# An antibody Fv against a TonB-dependent receptor-like protein

The target, a TonB-dependent receptor-like protein from Pontibacter: MKRLIFSLILAGCSLQAFAQQELIHPKEQQKQGMVPLPQPYIQINGQQIAQPSLALIKADNIESIDVLKDENATGKFGDKAKGGAILIKAKYTAEFSTMQDIYTLYRIPAAQQTLKVVINNKLVKDTNLILANLEQIEKVEVKKQDITAPVRWSLNDEEEFLHIIPKPQTKQ

The starting antibody Fv: VH: QVQLKESGPGILQPSQTLSLTCSFSGFSSSTIRKAVSWIRQPSGKGLEWLAHINPNDQKYYNPSLKSRLKISKDTSNNQVFLKITSVDTADTATYYCVQGLIPYWGQGTSVTVSS VL: DIVLTQSPGSLAVSLGQRATISCRASESLESSGDTDLHWYQQKPGQPPKLLIYRVSNRASGIPDRFSGSGSRTDFTLTINPVEADDVATYYCQQINEDPDTFGAGTKLEIK

Predicted complex (target, then binder):
């Protein structure tokens, strides 16, 4: 199991971009060709999280990141880890909030708690897998789908989505 | 362990502005990283929520009092503030600051508005 | 606004018996996850003390004889068995719907 140097995170690279970089293997790219790579299994302190949630995790709260590839990942976590596994250990001082905490803190009415959730312009498949550091949230708001954006989450142009907008990443 | 301490004027006159401070100290370096609420209780009466501030500075107020309330924070000094304008005797109460959704309460500070 | 109606307003219970305190919400406390309905104990001159959070979870250091249950509009705090130290006023609170609201309280006495 390789431990990664924390210096890349301090350089302002997002955890999401960092995770994608570490899981792409040149040999696997050649082998798969035009086939999309499967998404990694990601956890913080043993709890699975949605990949878009990484944008809401503050780097200061991370103690270490372990990356498992190939049989090392699938041997521990099975088929859900066929795209690799990212095991994040948080500092003991870290405090994480769930999607329910966010609904309560940001006064989201019950009728709007059924909306699909978007983090950093990425649709979240399972909102039960959302974890966040509250200090990493810039804004929580309900918006209609942006019909001018290259990414469409719905055929209904009027569909509303609950957006969690992360704070900007700092550059060195 | 986190310690919350409310402070205020104790006594003030009608029409003045009540200014309250919640100061955080103790072990946790993340005291401003949590939501903070103000709640009050008149003597012998029930509890009333006043205001709430999130770490990202989004603020929420009790609608019945919203025009008179202002909540703010100073993260560099680990303080949260509440101002209530145009006070009257109905604002006489014990005022509490409360941290988090699984709440931790301060000891409260007594405020009397006397004529 | 969600009105929380507590009943009874006061009750007297013998030591060793069961006390049951009701909190009824004027509208269903619907949520996609946990319901933020809390119970507090308050003794004179003290701040409220958290007993039960999110309907049924005991706060740290709270003995097993305190329990909570309920859903939607009907919530219950149960104290079994009642001890002398339980003489206090008990409040329910909801944070499910803006604005946050409290019940009017239930005073528990030993008869």
């Amino acid at each position: 199991m390789k431990r990664l140097i924390f210096s890349l995170i301090l350089a302002g690279c997002s955890l999401q971009a960092f995770a994608q970089q570490e899981l792409i293997h040149p040999k696997e790219q050649q082998k798969q060709g035009m086939v999309p790579l499967p998404q990694p299994y990601i956890q913080i302190n043993g709890q699975q999280i949605a990949q878009p949630s990484l944008a809401l995790i503050k780097a200061d709260n991370i103690e270490s990141i372990d990356v498992l590839k190939d049989e090392n990942a699938t041997g521990k976590f099975g088929d859900k880890a066929k795209g690799g596994a990212i095991l994040i250990k948080a500092k003991y001082t870290a405090e994480f909030s769930t999607m329910q905490d966010i609904y309560t803190l940001y006064r989201i009415p019950a009728a709007q708690q059924t909306l699909k959730v978007v983090i950093n312009n990425k649709l979240v498949k399972d909102t039960n897998l959302i974890l966040a550091n509250l200090e990493q949230i810039e804004k929580v708001e309900v918006k209609k789908q942006d019909i001018t954006a290259p990414v469409r989450w719905s055929l209904n142009d009027e569909e509303e989505f609950l957006h969690i907008i992360p704070k900007p990443q700092t550059k060195q | 362990q986190v310690q919350l301490k409310e402070s205020g004027p104790g006594i003030l006159q009608p029409s003045q502005t009540l200014s309250l401070t919640c100061s955080f100290s103790g072990f946790s370096s993340s005291t401003i990283r949590k939501a903070v609420s103000w709640i009050r209780q008149p003597s012998g009466k029930g509890l009333e929520w006043l205001a709430h501030i999130n770490p990202n500075d989004q603020k929420y107020y009790n609608p019945s009092l919203k025009s008179r309330l202002k909540i703010s924070k100073d993260t560099s000094n680990n303080q949260v503030f509440l101002k209530i304008t145009s006070v009257d005797t109905a604002d006489t109460a014990t005022y509490y600051c409360v941290q988090g959704l699984i709440p931790y309460w301060g000891q409260g500070t007594s405020v009397t508005v006397s004529s | 606004d969600i009105v929380l109606t507590q009943s009874p307003g006061s009750l007297a219970v013998s030591l060793g018996q069961r006390a049951t305190i009701s909190c009824r919400a004027s509208e269903s406390l619907e949520s996609s996850g946990d319901t933020d309905l809390h119970w507090y104990q308050q003794k004179p001159g003290q701040p409220p003390k958290l007993l039960i959070y999110r309907v049924s979870n005991r706060a740290s250091g709270i003995p097993d004889r305190f329990s909570g249950s309920g859903s939607r509009t009907d919530f219950t705090l149960t104290i079994n068995p009642v001890e002398a130290d339980d003489v206090a006023t008990y409040y329910c609170q909801q944070i499910n719907e803006d604005p946050d609201t409290f019940g009017a309280g239930t005073k528990l006495e030993i008869k």

The site combined a helical stretch, from Gln100 to Tyr106, with the adjoining loop residue Arg107. Around it lay Glu95, Gln113 and the segment from Leu134 to Val140. Target residues carry no prefix, while H: and L: mark the binder's heavy and light chains, each numbered sequentially rather than by an antibody scheme.

Each round made its swaps on the working design, the best so far, and was judged against it. All structures and outcomes were computed predictions, not measurements.

## CDR-H3 against the helix

Round 1 swapped H:Leu101 to Arg, and predicted binding was greatly reduced. Leucine had rested against Asp101, Thr104 and Leu105, whereas the arginine variant could not be placed reliably on the target. Although Asp101 offered an opposite charge, a long, charged side chain probably suited the nonpolar surfaces of Thr104 and Leu105 poorly.

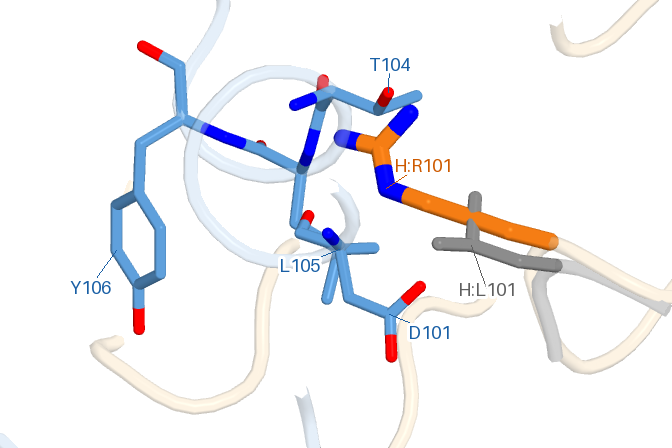
H:Leu101 to Arg, overlaid on the earlier pose near Asp101, Thr104, Leu105 and Tyr106, with the old side chain gray, the new one orange and target residues blue. Each close-up shows one of several predicted models, with close polar atoms joined by dashes; a bond that most other predictions lack is treated as absent in the text.

In round 2, H:Leu101 to Phe was strongly disfavored by the calculation. Leucine's fit against the helix again gave way to an uncertain binding mode. Since phenylalanine is also hydrophobic, the position seemed to depend on size and shape as well.

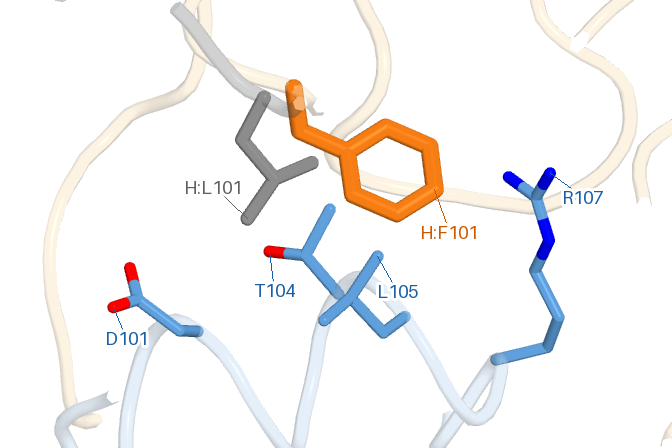
H:Leu101 to Phe, overlaid on the earlier pose near Asp101, Thr104, Leu105 and Arg107.

## CDR-H2 at Tyr106, and neighboring CDR-H1

Round 3 changed H:Tyr60 to Ile, and the variant was predicted to bind far more weakly. Tyrosine had lain against Tyr106 and Arg107 while hydrogen bonding to the Tyr106 backbone. Isoleucine has neither the ring nor the hydroxyl, which may be why no dependable complex emerged.

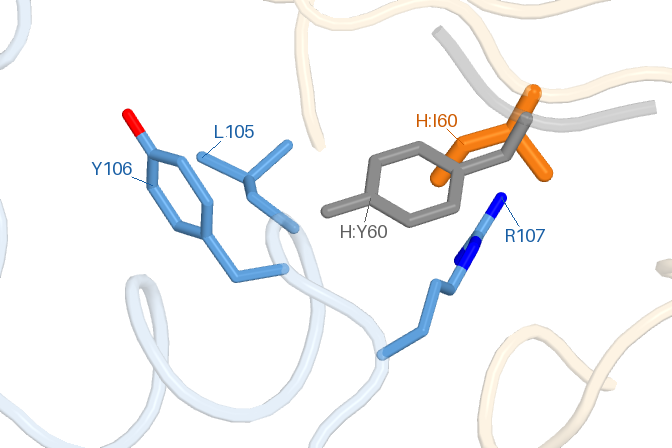
H:Tyr60 to Ile, with Leu105, Tyr106 and Arg107.

With H:Tyr60 to Trp in round 4, predicted binding was sharply reduced. The model could not settle on a docked arrangement, so aromatic character alone appeared insufficient. Tryptophan is bulkier than tyrosine and holds its hydrogen bond donor in a different place.

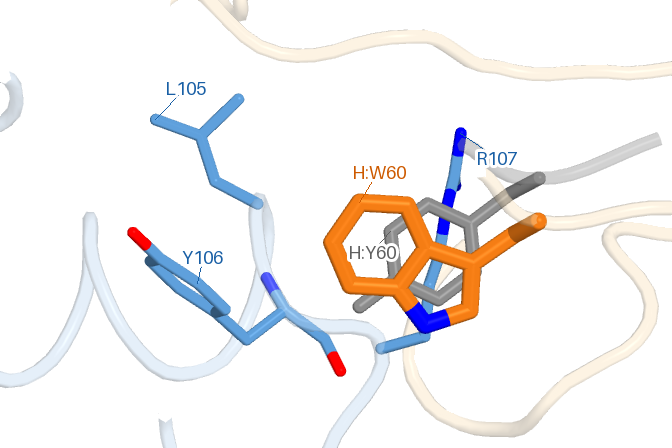
H:Tyr60 to Trp, beside Leu105, Tyr106 and Arg107.

Round 5, H:Phe27 to Met, left predicted binding essentially unchanged. Neither side chain made a lasting contact with the target from this CDR-H1 position, and the working design kept phenylalanine.

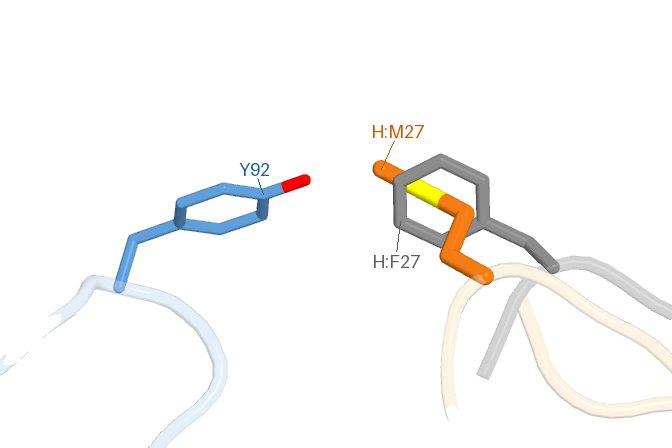
H:Phe27 to Met, with the target's Tyr92.

H:Tyr60 to Asp, in round 6, was heavily disfavored by the calculation. No trustworthy pose remained. Aspartate is short, and its carboxylate cannot donate a hydrogen bond, so any attraction to Arg107 apparently failed to replace tyrosine's contacts.

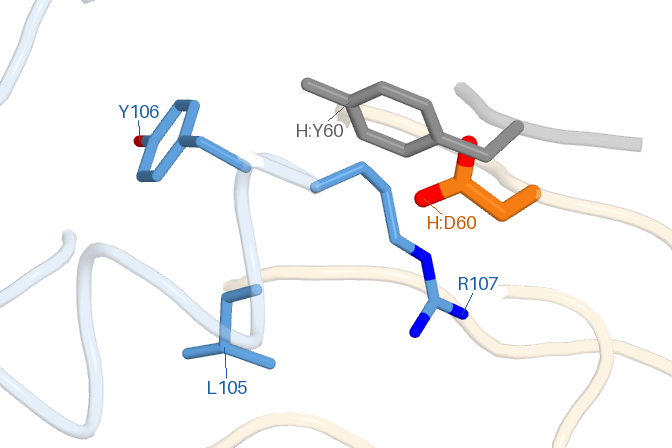
H:Tyr60 to Asp, near Leu105, Tyr106 and Arg107.

Round 7 tried H:Tyr60 to Glu, and predicted binding was greatly reduced. The longer acid also left the complex poorly defined. Together, the swaps here suggested that the surface at Tyr106 and Arg107 suited tyrosine's particular combination of ring, reach and hydroxyl.

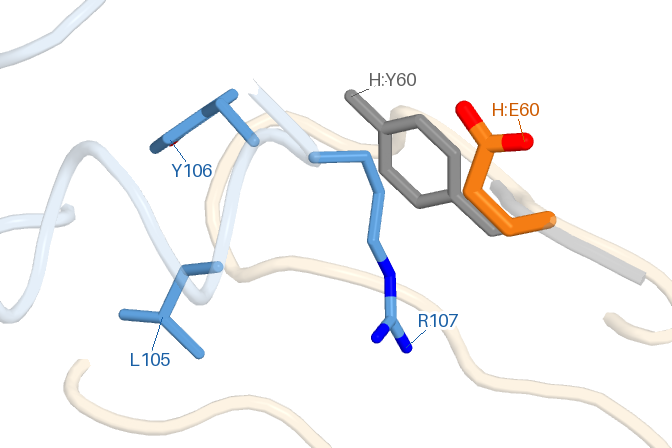
H:Tyr60 to Glu, overlaid on the earlier pose near Leu105, Tyr106 and Arg107.

## The rim at CDR-L1 and CDR-H2

Round 8 swapped L:Ser32 to Ala, and the variant was predicted to bind more tightly, becoming the working design. Like serine, alanine lay against Gln113 and hydrogen bonded to it through the binder's backbone, an interaction that needs no hydroxyl. Nearby, L:Asp36 gained close contact with Thr104. Removing a dispensable polar group may have let the loop settle better against the helix.

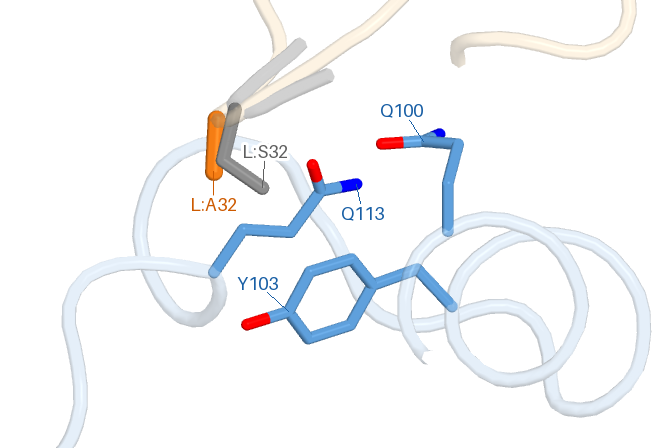
L:Ser32 to Ala, with Gln100, Tyr103 and Gln113.

In round 9, H:Asp57 to Gly improved predicted binding and was carried forward. Neither residue engaged the target steadily, and the contact changes lay in the other chain: L:Ala32 shifted its packing from Gln113 to Tyr103, and the L:Asp34 backbone lost its hydrogen bond to Gln100. Glycine might have eased the turn between H:Asn56 and H:Gln58, but the contacts did not explain the gain.

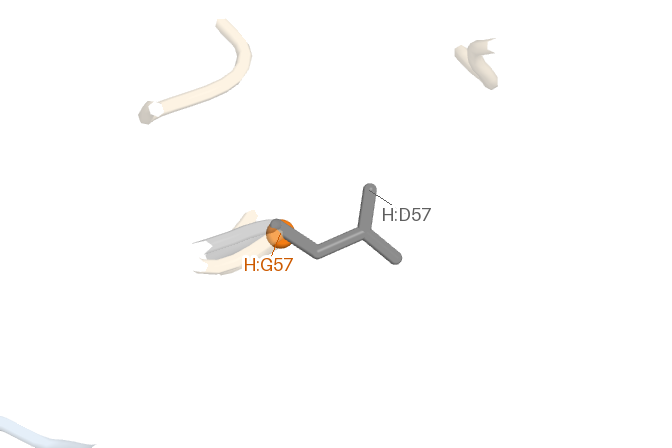
H:Asp57 to Gly, with no target residue close enough to be drawn.

## CDR-L3 at Arg107, with the heavy-chain loops

Round 10 paired H:Ser30 to Met with L:Asp98 to Glu, and predicted binding was reduced. Position H:30 had no stable contact before or after. L:Asp98 had lain against Arg107 in a salt bridge, whereas glutamate only grazed it. The extra methylene plausibly misplaced the charge, although an effect of the methionine could not be excluded.

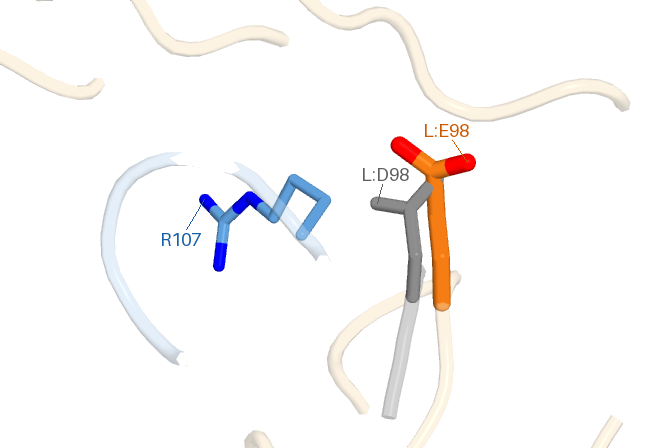
L:Asp98 to Glu, beside Arg107.

Round 11 combined L:Asp98 to Gln with L:Asp100 to Arg, a pair strongly disfavored by the calculation. Both aspartates had formed salt bridges with Arg107, and the variant had no reliable placement. Neutralizing one charge and reversing the other probably made this patch inhospitable to the target's arginine, though each swap's share was unknown.

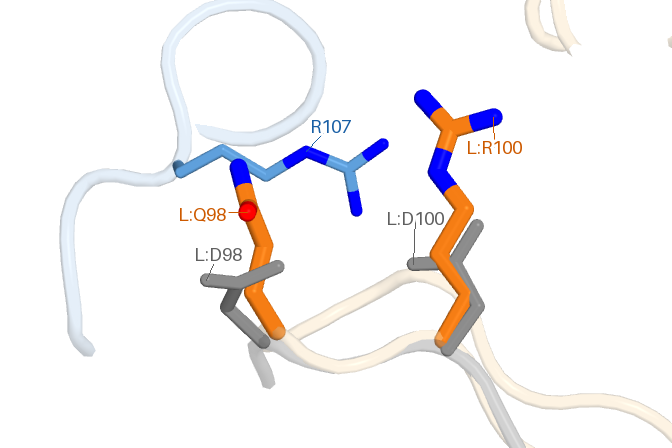
L:Asp98 to Gln and L:Asp100 to Arg, overlaid on the earlier pose near Arg107.

After H:Pro55 to Met and L:Asp98 to Trp in round 12, the Fv was predicted to bind much more weakly. Proline had leaned on Leu134 and aspartate had paired with Arg107, but the new complex was too uncertain for contacts to be assigned. A looser CDR-H2, a lost salt bridge or tryptophan's bulk could each have contributed.

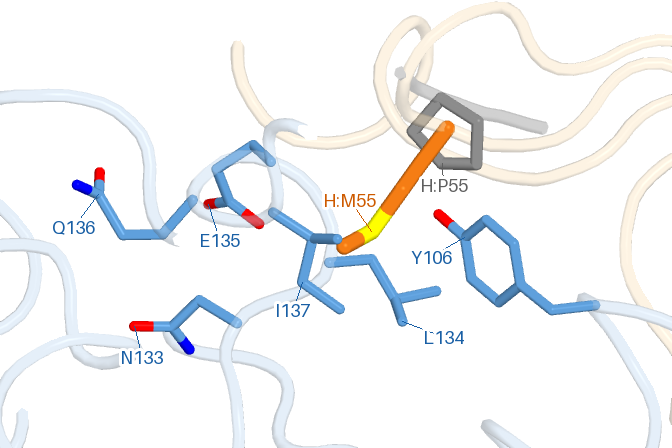
H:Pro55 to Met, overlaid on the earlier pose near Tyr106 and the stretch from Asn133 to Ile137.

## The light chain at Gln100 and Gln113

Round 13 combined L:Ser31 to Thr with L:Glu97 to Arg. Predicted binding was improved, and both swaps entered the working design. Serine had only brushed Gln100, Ala110 and Gln113, while threonine, with its added methyl, sat against Gln100. L:Arg97 lightly touched Ala110 and Gln113, whereas glutamate had made no steady contact.

The surroundings also shifted. L:Asn96 gained a hydrogen bond to Thr104, L:Ala32 lost its hold on Tyr103 and Gln113, and the L:Gly33 backbone lost its bond to Gln100. L:Asp34 and L:Asp36 came close to Asp101, a potentially repulsive arrangement. These mixed changes gave no simple explanation, and neither swap could be credited alone.

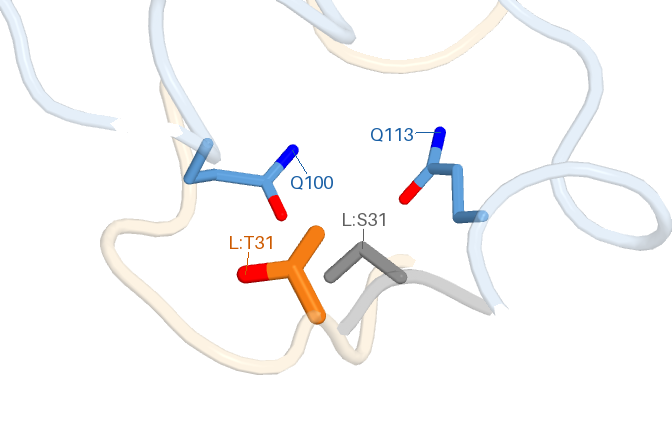
L:Ser31 to Thr, with Gln100 and Gln113.

## CDR-H2 at Leu105 and CDR-H1 at Glu135

Round 14 changed H:His52 to Trp and L:Ala32 to Phe, and predicted binding was greatly reduced. Histidine had hydrogen bonded to Arg107 and the Leu105 backbone. Tryptophan pressed against both residues but bonded to neither. L:Phe32 merely skimmed Gln100, as alanine had, along with Gln113 and Thr114. Although L:Asp36 regained a hydrogen bond to Thr104 and the acidic crowding at Asp101 eased, losing histidine's bonds may have mattered more. Phenylalanine's part remained unresolved.

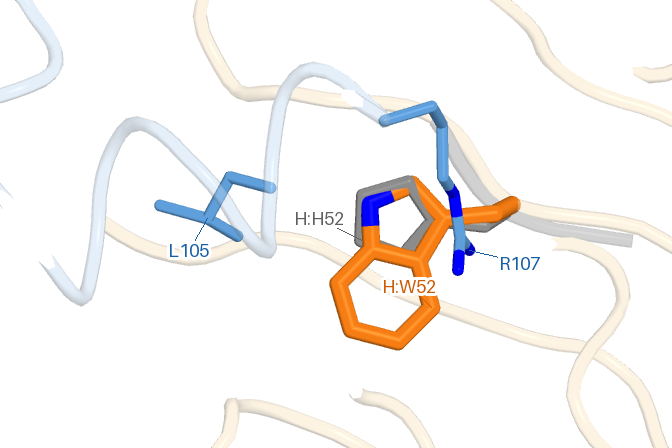
H:His52 to Trp, with Leu105 and Arg107.

In round 15, H:Phe27 to Pro left predicted binding about the same and was not retained. Like phenylalanine and methionine, proline made no persistent target contact, consistent with a tolerant position outside the interface.

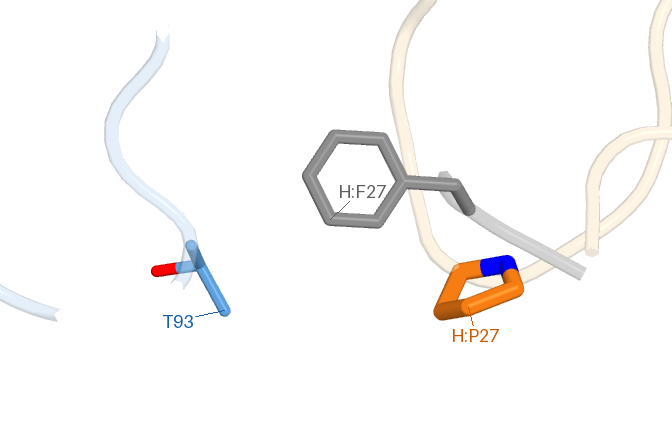
H:Phe27 to Pro, with the target's Thr93.

Round 16 brought together H:Arg33 to Asn and H:His52 to Phe, and the variant was predicted to bind far more weakly. Asparagine still touched Glu135 but lacked arginine's salt bridge to it and hydrogen bond to the Thr93 backbone. Phenylalanine, like tryptophan, met Leu105 and Arg107 without hydrogen bonding. Along CDR-H2, H:Asn54 lost its packing with Tyr106, H:Asn56 its packing with Glu138, and H:Gln58 its bond to the Val140 backbone. Packing seemed a poor substitute for polar contacts, though neither swap was tested alone.

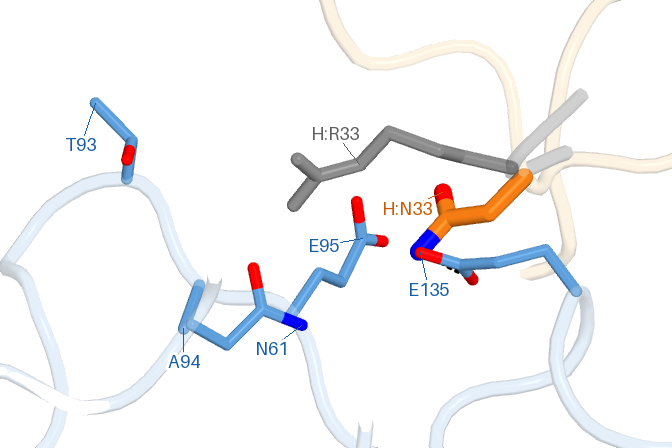
H:Arg33 to Asn, with the target's Thr93, Ala94, Glu95 and Glu135.

## The whole interface

The best design came from round 13 and carried H:Asp57 to Gly, L:Ser31 to Thr, L:Ser32 to Ala and L:Glu97 to Arg. It was predicted to bind far more tightly than the start, with a confidently modelled interface.

Its sequence: VH: QVQLKESGPGILQPSQTLSLTCSFSGFSSSTIRKAVSWIRQPSGKGLEWLAHINPNGQKYYNPSLKSRLKISKDTSNNQVFLKITSVDTADTATYYCVQGLIPYWGQGTSVTVSS VL: DIVLTQSPGSLAVSLGQRATISCRASESLETAGDTDLHWYQQKPGQPPKLLIYRVSNRASGIPDRFSGSGSRTDFTLTINPVEADDVATYYCQQINRDPDTFGAGTKLEIK

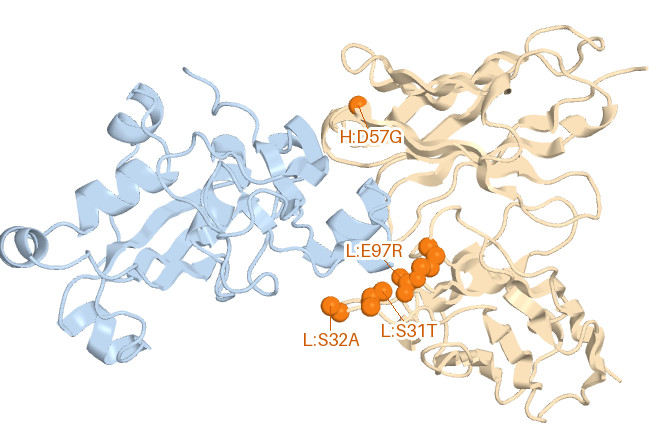
The final complex, with the target pale blue, the binder pale orange and side chains that differ from the start as orange spheres.

The predictions favored a binder that preserved its contacts from Thr104 to Arg107. That meant leucine at H:101 against the helix and tyrosine at H:60 across Tyr106 and Arg107. Paired swaps also pointed, less directly, to a hydrogen bonding histidine at H:52, short acids at L:98 and L:100 for Arg107, arginine at H:33 for Glu135, and perhaps proline at H:55 beside Leu134.

The calculation disfavored extra bulk or charge at H:101, every replacement tried at H:60, and variants that gave up polar contacts around Arg107. It favored changes at the rim: a small alanine at L:32, a flexible glycine at H:57, and threonine at L:31 together with arginine at L:97.